# Side-chain swaps in a minibinder against an ANTAR domain protein

The target is an ANTAR domain-containing protein from Nonomuraea.

Target sequence: MTRLPAGSENLTMYCVLIVVDTPGRRVSGARLRAALTDSAAGNDRTEHIFMDVRDGLLALVLYLRAADLDVARLKAEQLCRRAMAVATPPDALWMIRSTTVL

Starting binder sequence: MSLREEIEESFEEAVEIIEEGGDFDRAFTDSSGKKYTIREFFKSMGIDLNAEKLRRLYKKAEENGDMEKAFALVVFVRHLLEFKSIVSFRN

Backbone model:
């Protein structure tokens, strides 16, 4: 089985912006922040988290280290989905509108 | 006030703070011990914190009717108001 190079010194800091559509709902900022903090503490190499919550919409600014842009995007979206699943009821409607690596 | 107007007002408020400079030219130390200004930190990631360029990006998004991008830019520029606490985040 072939593995990617394991050089940890090749990680780059990426700033990833995620916009989430939350129609008809204002997500609890406190609950979401707790969920993001718990999710980031795992092993995602997330350095910093910022969030802006409004009626029907929210955004995250995530600083995380990754081997490349595609990995950074995937990790950021995974973190977002996990946190949203924890911070919202099971029947809540939400979706990621956009993910932009700055 | 409409969502569009709220976004525009929030954007302009934050960009004025960037334009004033302030804390963005003050040195900070990252988790590896390297010293930056906030401007240098973002420039090392290919991000130029320049008010005129940010306004052009916002206007372009607005002209294209891309309110997702317009909102994303507002969130980005407003998070900079809290950035110094972010830079001190442990590794």

All structures and binding effects described here are predictions, and none has been measured.

## Round 1: M45W

The binder's M45, in helix 2, becomes tryptophan. Its original contacts are unknown, because the parent (the best design so far, here the starting sequence) cannot be placed reliably on the target. Predicted binding hardly changes. W45 rests against target M13, apparently to little benefit, and the parent stays.

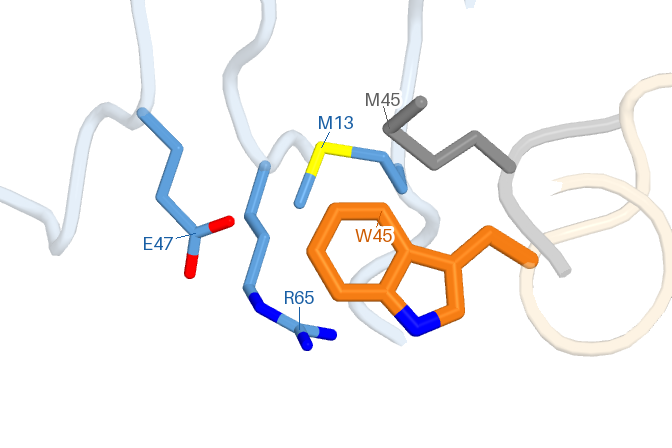
M45W near target M13, E47 and R65, with the old side chain gray, the new one orange and target residues blue. Only one of the repeated predictions is pictured each time, with dashes for its possible hydrogen bonds; the text follows the consensus of the predictions, so the two can differ.

## Round 2: F71L, F83Y, F89H

Three binder phenylalanines change, F71 in helix 4 and F83 and F89 in helix 5, all without known partners. Together the swaps are predicted to weaken binding and are dropped. The variant's placement is also uncertain, so contacts offer no explanation.

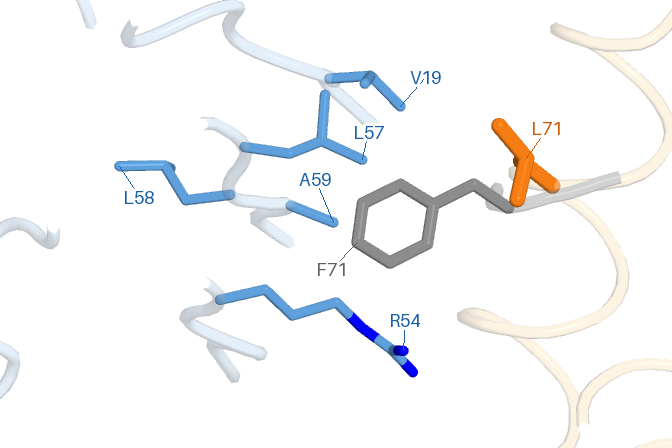
F71L with target V19, R54, L57, L58 and A59.

## Round 3: V75F, F76E, R90N

In the binder's helix 4, V75 grows and F76 turns acidic, while R90 in helix 5 loses its charge. Their contacts are undefined. Predicted binding weakens, so the parent remains. Added bulk or lost hydrophobic surface could be responsible, but the effects cannot be separated.

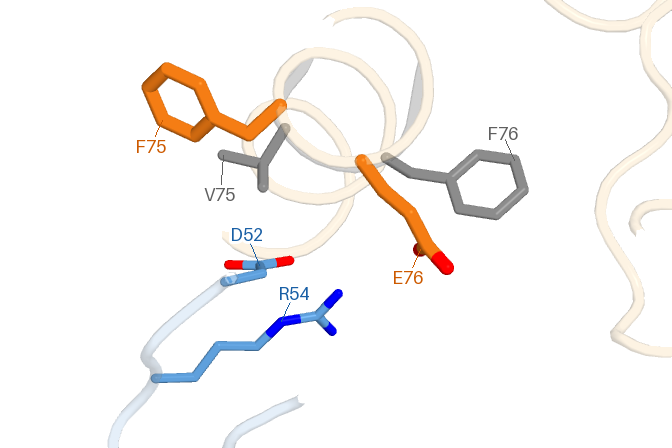
V75F and F76E with target D52 and R54.

## Round 4: H79V

Binder H79, in helix 4 and with no assigned partner, becomes valine. This swap is predicted to weaken binding and is discarded. Valine lacks histidine's ring and hydrogen bonding, though no reliable complex shows whether either matters.

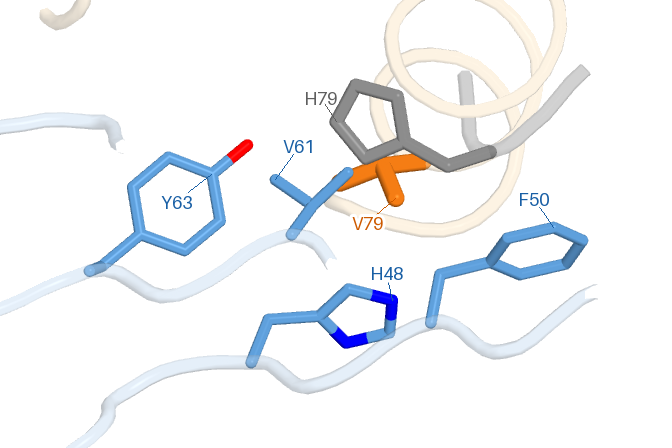
H79V with target H48, F50, V61 and Y63.

## Round 5: I86L

Leucine replaces binder I86 in helix 5, whose contacts are unknown. Binding is predicted to stay much the same, as does the uncertainty in placement. Moving a side-chain branch is a conservative change, and the parent is retained.

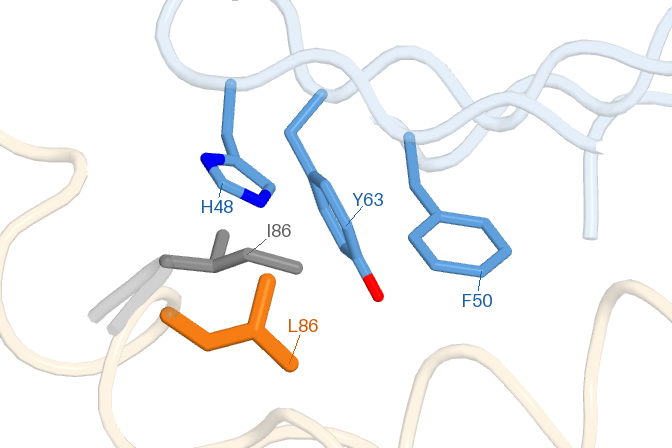
I86L with target H48, F50 and Y63.

## Round 6: F71H

Binder F71, still without defined contacts, takes a smaller, more polar ring. Weaker binding is predicted, and the swap is dropped. The position may prefer a large aromatic side chain, though no dependable structure confirms this.

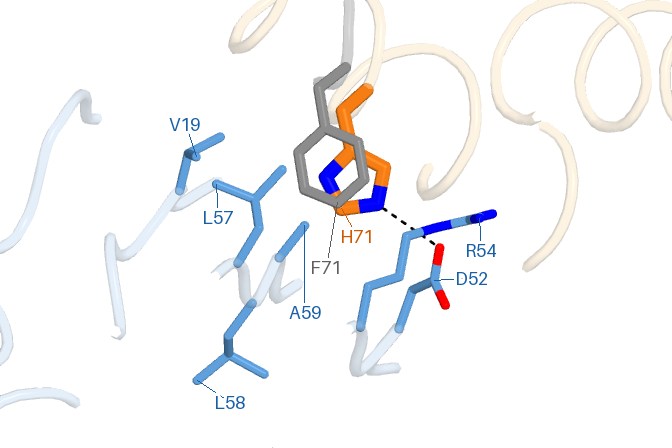
F71H with target V19, D52, R54, L57, L58 and A59.

## Round 7: V75R

A long, positive arginine replaces binder V75, whose neighbours on the target are unresolved. The swap is predicted to weaken binding, leaving the parent in place. Either size or charge could be the cause.

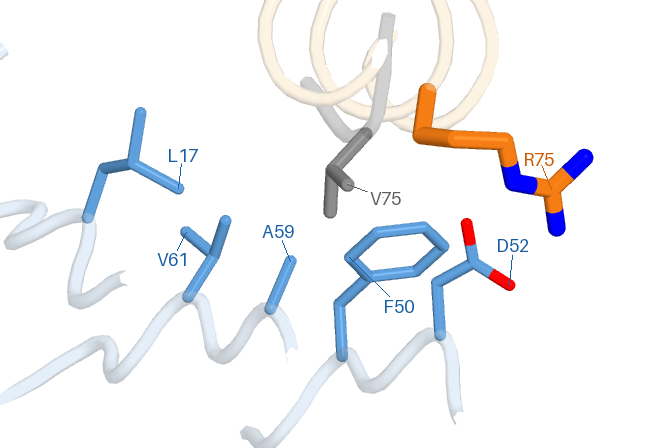
V75R with target L17, F50, D52, A59 and V61.

## Round 8: F76Y, E82K, R90K

Binder F76 gains a hydroxyl, loop residue E82 reverses its charge, and R90 stays positive as lysine. None has known contacts. The set is predicted to weaken binding and is abandoned, with no trustworthy complex to show why.

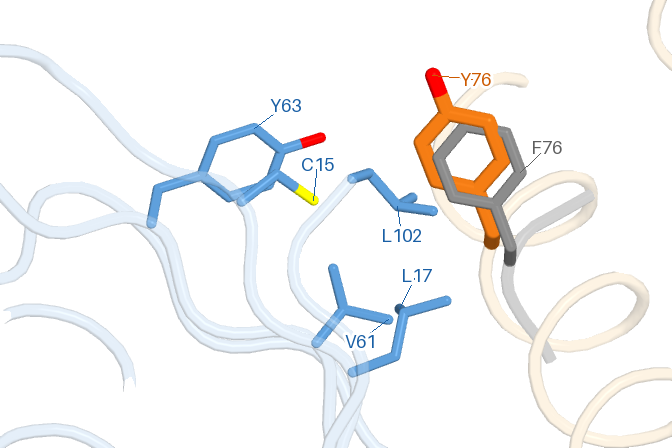
F76Y with target C15, L17, V61, Y63 and L102.

## Round 9: H79R

Binder H79, its partners still undefined, becomes arginine. Predicted binding weakens, and histidine stays. Since valine also fares worse here, the ring's shape or hydrogen bonding may matter.

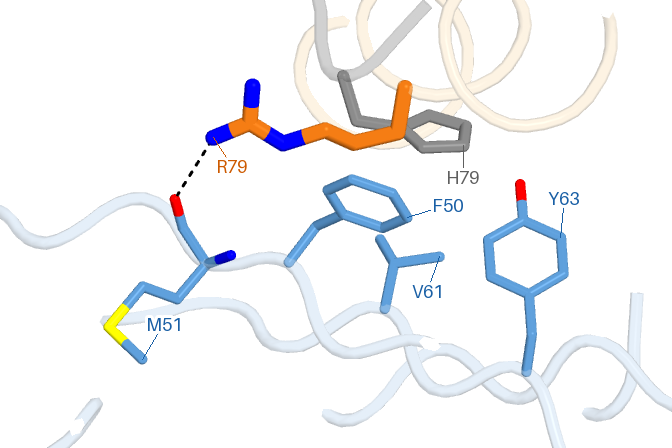
H79R with target F50, M51, V61 and Y63.

## Round 10: V75A

Binder V75, still without assigned contacts, shrinks to alanine. This swap is predicted to strengthen binding greatly, and the variant becomes the parent.

The binder now has a well-defined position on the target's strands, where A75 only grazes target F50, D52, A59 and V61. The likely gain is clearance: a lone methyl group may let helix 4 lie close enough for its other side chains to engage. That fits the losses with arginine and with the set containing phenylalanine at this position.

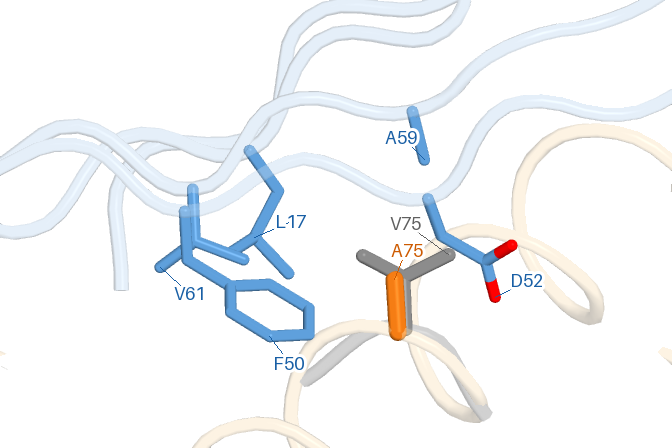
V75A with target L17, F50, D52, A59 and V61.

## Round 11: E68Y

Tyrosine replaces binder E68 in helix 4, which lies against target V19 and R97 and forms a salt bridge with R97. The swap is predicted to leave binding about level, so it is not kept.

Y68 retains the packing and reaches target L57, but gives up the salt bridge. Binder F41 also loses contact with target Y63. These gains and losses may roughly cancel.

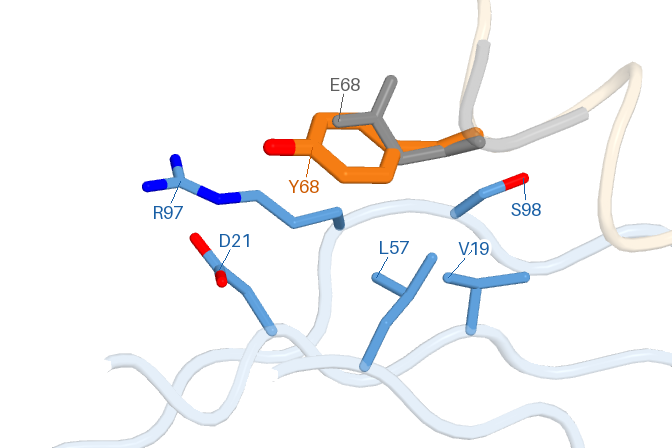
E68Y with target V19, D21, L57, R97 and S98.

## Round 12: S31P, F71Y, R78E

Binder S31, in a loop, has no lasting target contact. F71 nestles among target V19, D52, R54, L57, L58 and A59. R78, in helix 4, pairs with target D52 while sitting near the like charge of R54. The three swaps are predicted to weaken binding, and the parent stands.

Y71 keeps the packing and hydrogen-bonds to the side chain and backbone of target D52. E78 now pairs with target R54 but lies near the negative D52. Binder F89 gains contact with target Y63 as F41 loses it. P31 makes no steady contact, though proline could strain its loop. The charge reversal or the proline may outweigh the new hydrogen bonds.

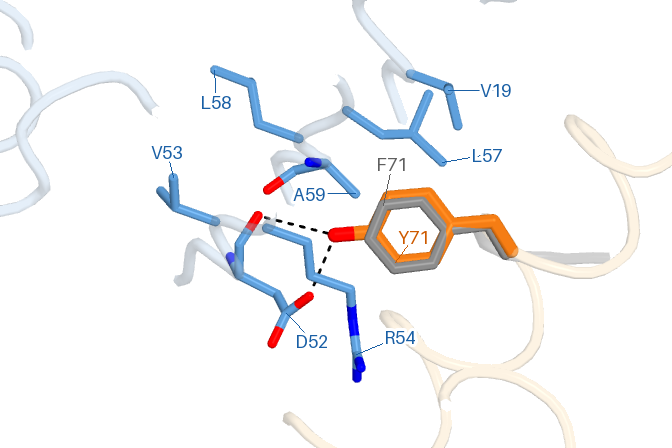
F71Y with target V19, D52, R54, L57, L58 and A59.

## Round 13: I47W, H79I, R90Y

Binder loop residue I47 touches target L102. H79 lies against target F50, V61 and Y63 and hydrogen-bonds to Y63, while R90 has no regular partner. The combination is predicted to weaken binding sharply and is discarded.

The binder can no longer be placed reliably. Losing H79 is a plausible cause, since isoleucine cannot supply its hydrogen bond and both earlier replacements fared worse. Crowding by W47 could also contribute.

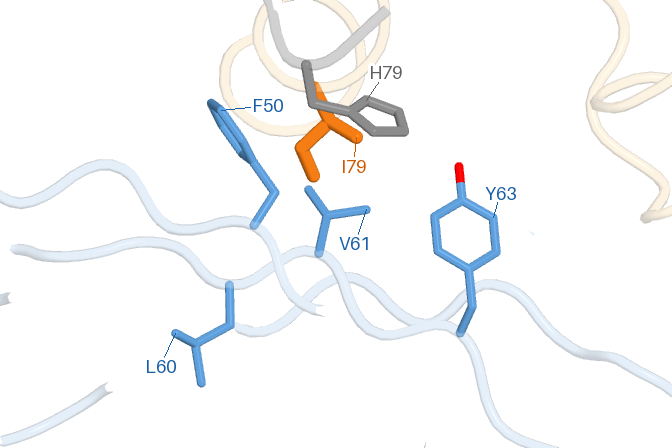
H79I with target F50, L60, V61 and Y63.

## Round 14: F42L, E68R, K69L

Binder F42, in helix 2, leans on target Y63. E68 has its salt bridge to target R97, and neighbouring K69 brushes target S98 and T100. These swaps are predicted to weaken binding and are not carried forward.

L42 scarcely reaches target Y63, and L69 has no steady partner. R68 still packs against target V19 and R97 and gains a salt bridge to D21, but brings positive charge beside R97. Thinner packing and repulsion may both count against it.

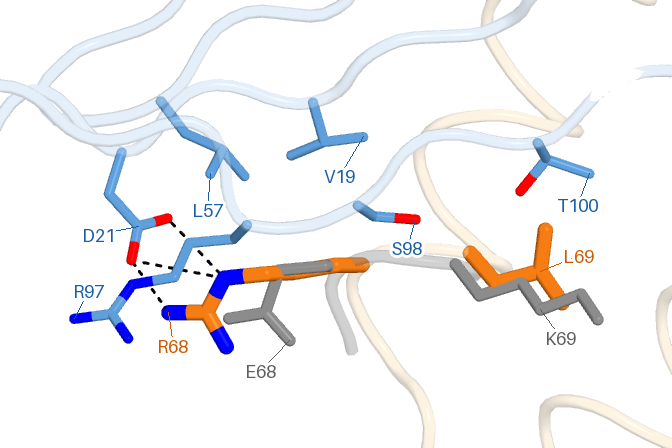
E68R and K69L with target V19, D21, L57, R97, S98 and T100.

## Round 15: F42D, E68D, F71I

Binder F42, on target Y63, and E68, on target V19 and R97, both become aspartate. F71, in the patch around target L57 and A59, becomes isoleucine. Much weaker binding is predicted, and the parent holds.

No dependable complex remains. Removing two aromatic rings and shortening the acid probably strips away too much packing, though no single swap can be blamed.

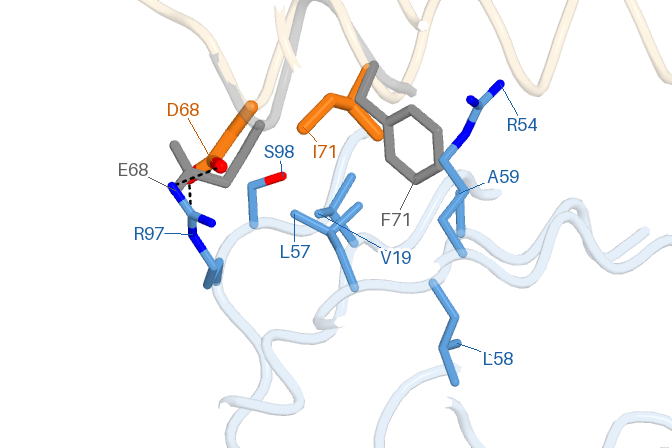
F71I and E68D with target V19, R54, L57, L58, A59, R97 and S98.

## Round 16: E68Y, F71Y, R90F

Binder E68, paired with target R97, and F71, lodged between target V19 and the stretch from D52 to A59, both become tyrosine. R90, without a steady partner, becomes phenylalanine. The trio is predicted to strengthen binding greatly and gives the new parent.

Y68 packs against target V19, L57 and R97. Y71 lies against target V19, R54, L57, L58 and A59 and hydrogen-bonds to the side chain and backbone of D52. F90 has no lasting contact. Binder R78 loses both its salt bridge to target D52 and its closeness to R54, and binder F41 leaves target Y63.

The tyrosines may work together, combining broad packing with directional hydrogen bonds. However, E68Y alone is neutral, F71Y also appears in a losing set, and an indirect effect of F90 remains possible, so the credit belongs to the combination.

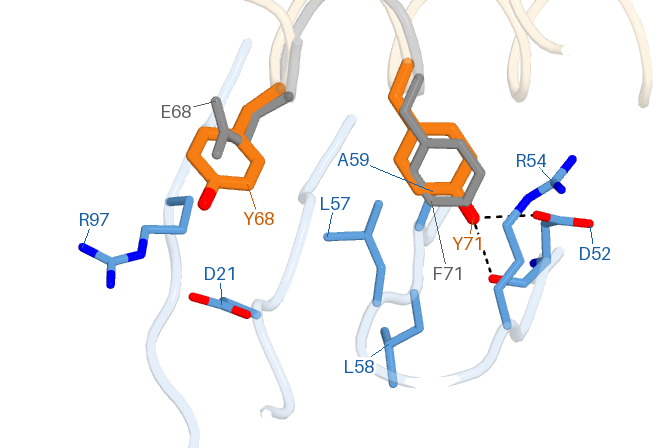
F71Y and E68Y with target D21, D52, R54, L57, L58, A59 and R97.

## What the target wants from a binder

The best design overall carries E68Y, F71Y, V75A and R90F. Its modelled interface is well defined, and its predicted binding is far stronger than the start's.

Final binder sequence: MSLREEIEESFEEAVEIIEEGGDFDRAFTDSSGKKYTIREFFKSMGIDLNAEKLRRLYKKAEENGDMYKAYALVAFVRHLLEFKSIVSFFN

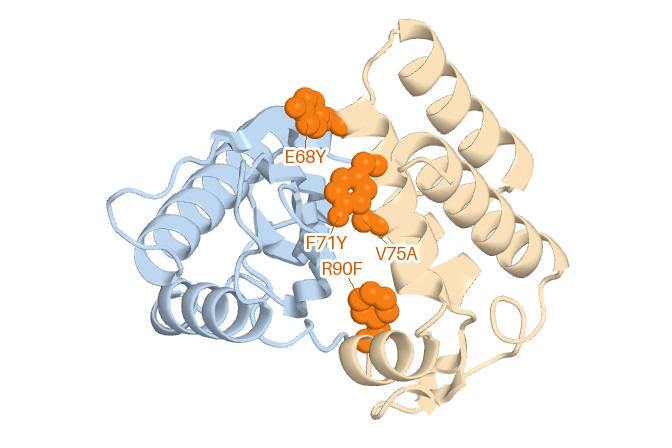
The final complex, with the target pale blue, the binder pale orange and side chains that differ from the start as orange spheres.

The predictions favor binder helix 4 lying close against the target's strands, with a very small residue at 75, the clearest single-swap lesson. They favor tyrosine at 68, over target V19, L57 and R97, together with tyrosine at 71, bonding to target D52. Histidine at 79 suits target F50, V61 and Y63.

Further along the site, binder A72 meets target L17, and F76 covers target C15, L17 and L102. Around this helix, binder F42 and M45 meet target Y63, I47 meets L102, E82 meets F50, and F89 meets M13, E47 and H48. These largely hydrophobic contacts appear worth preserving, though most are not tested singly.

The predictions argue against bulk at binder position 75, replacing H79, and smaller side chains at 71. On evidence from combined swaps only, they also discourage losing the ring at 42 or 76 and placing like charges beside target R97 or D52.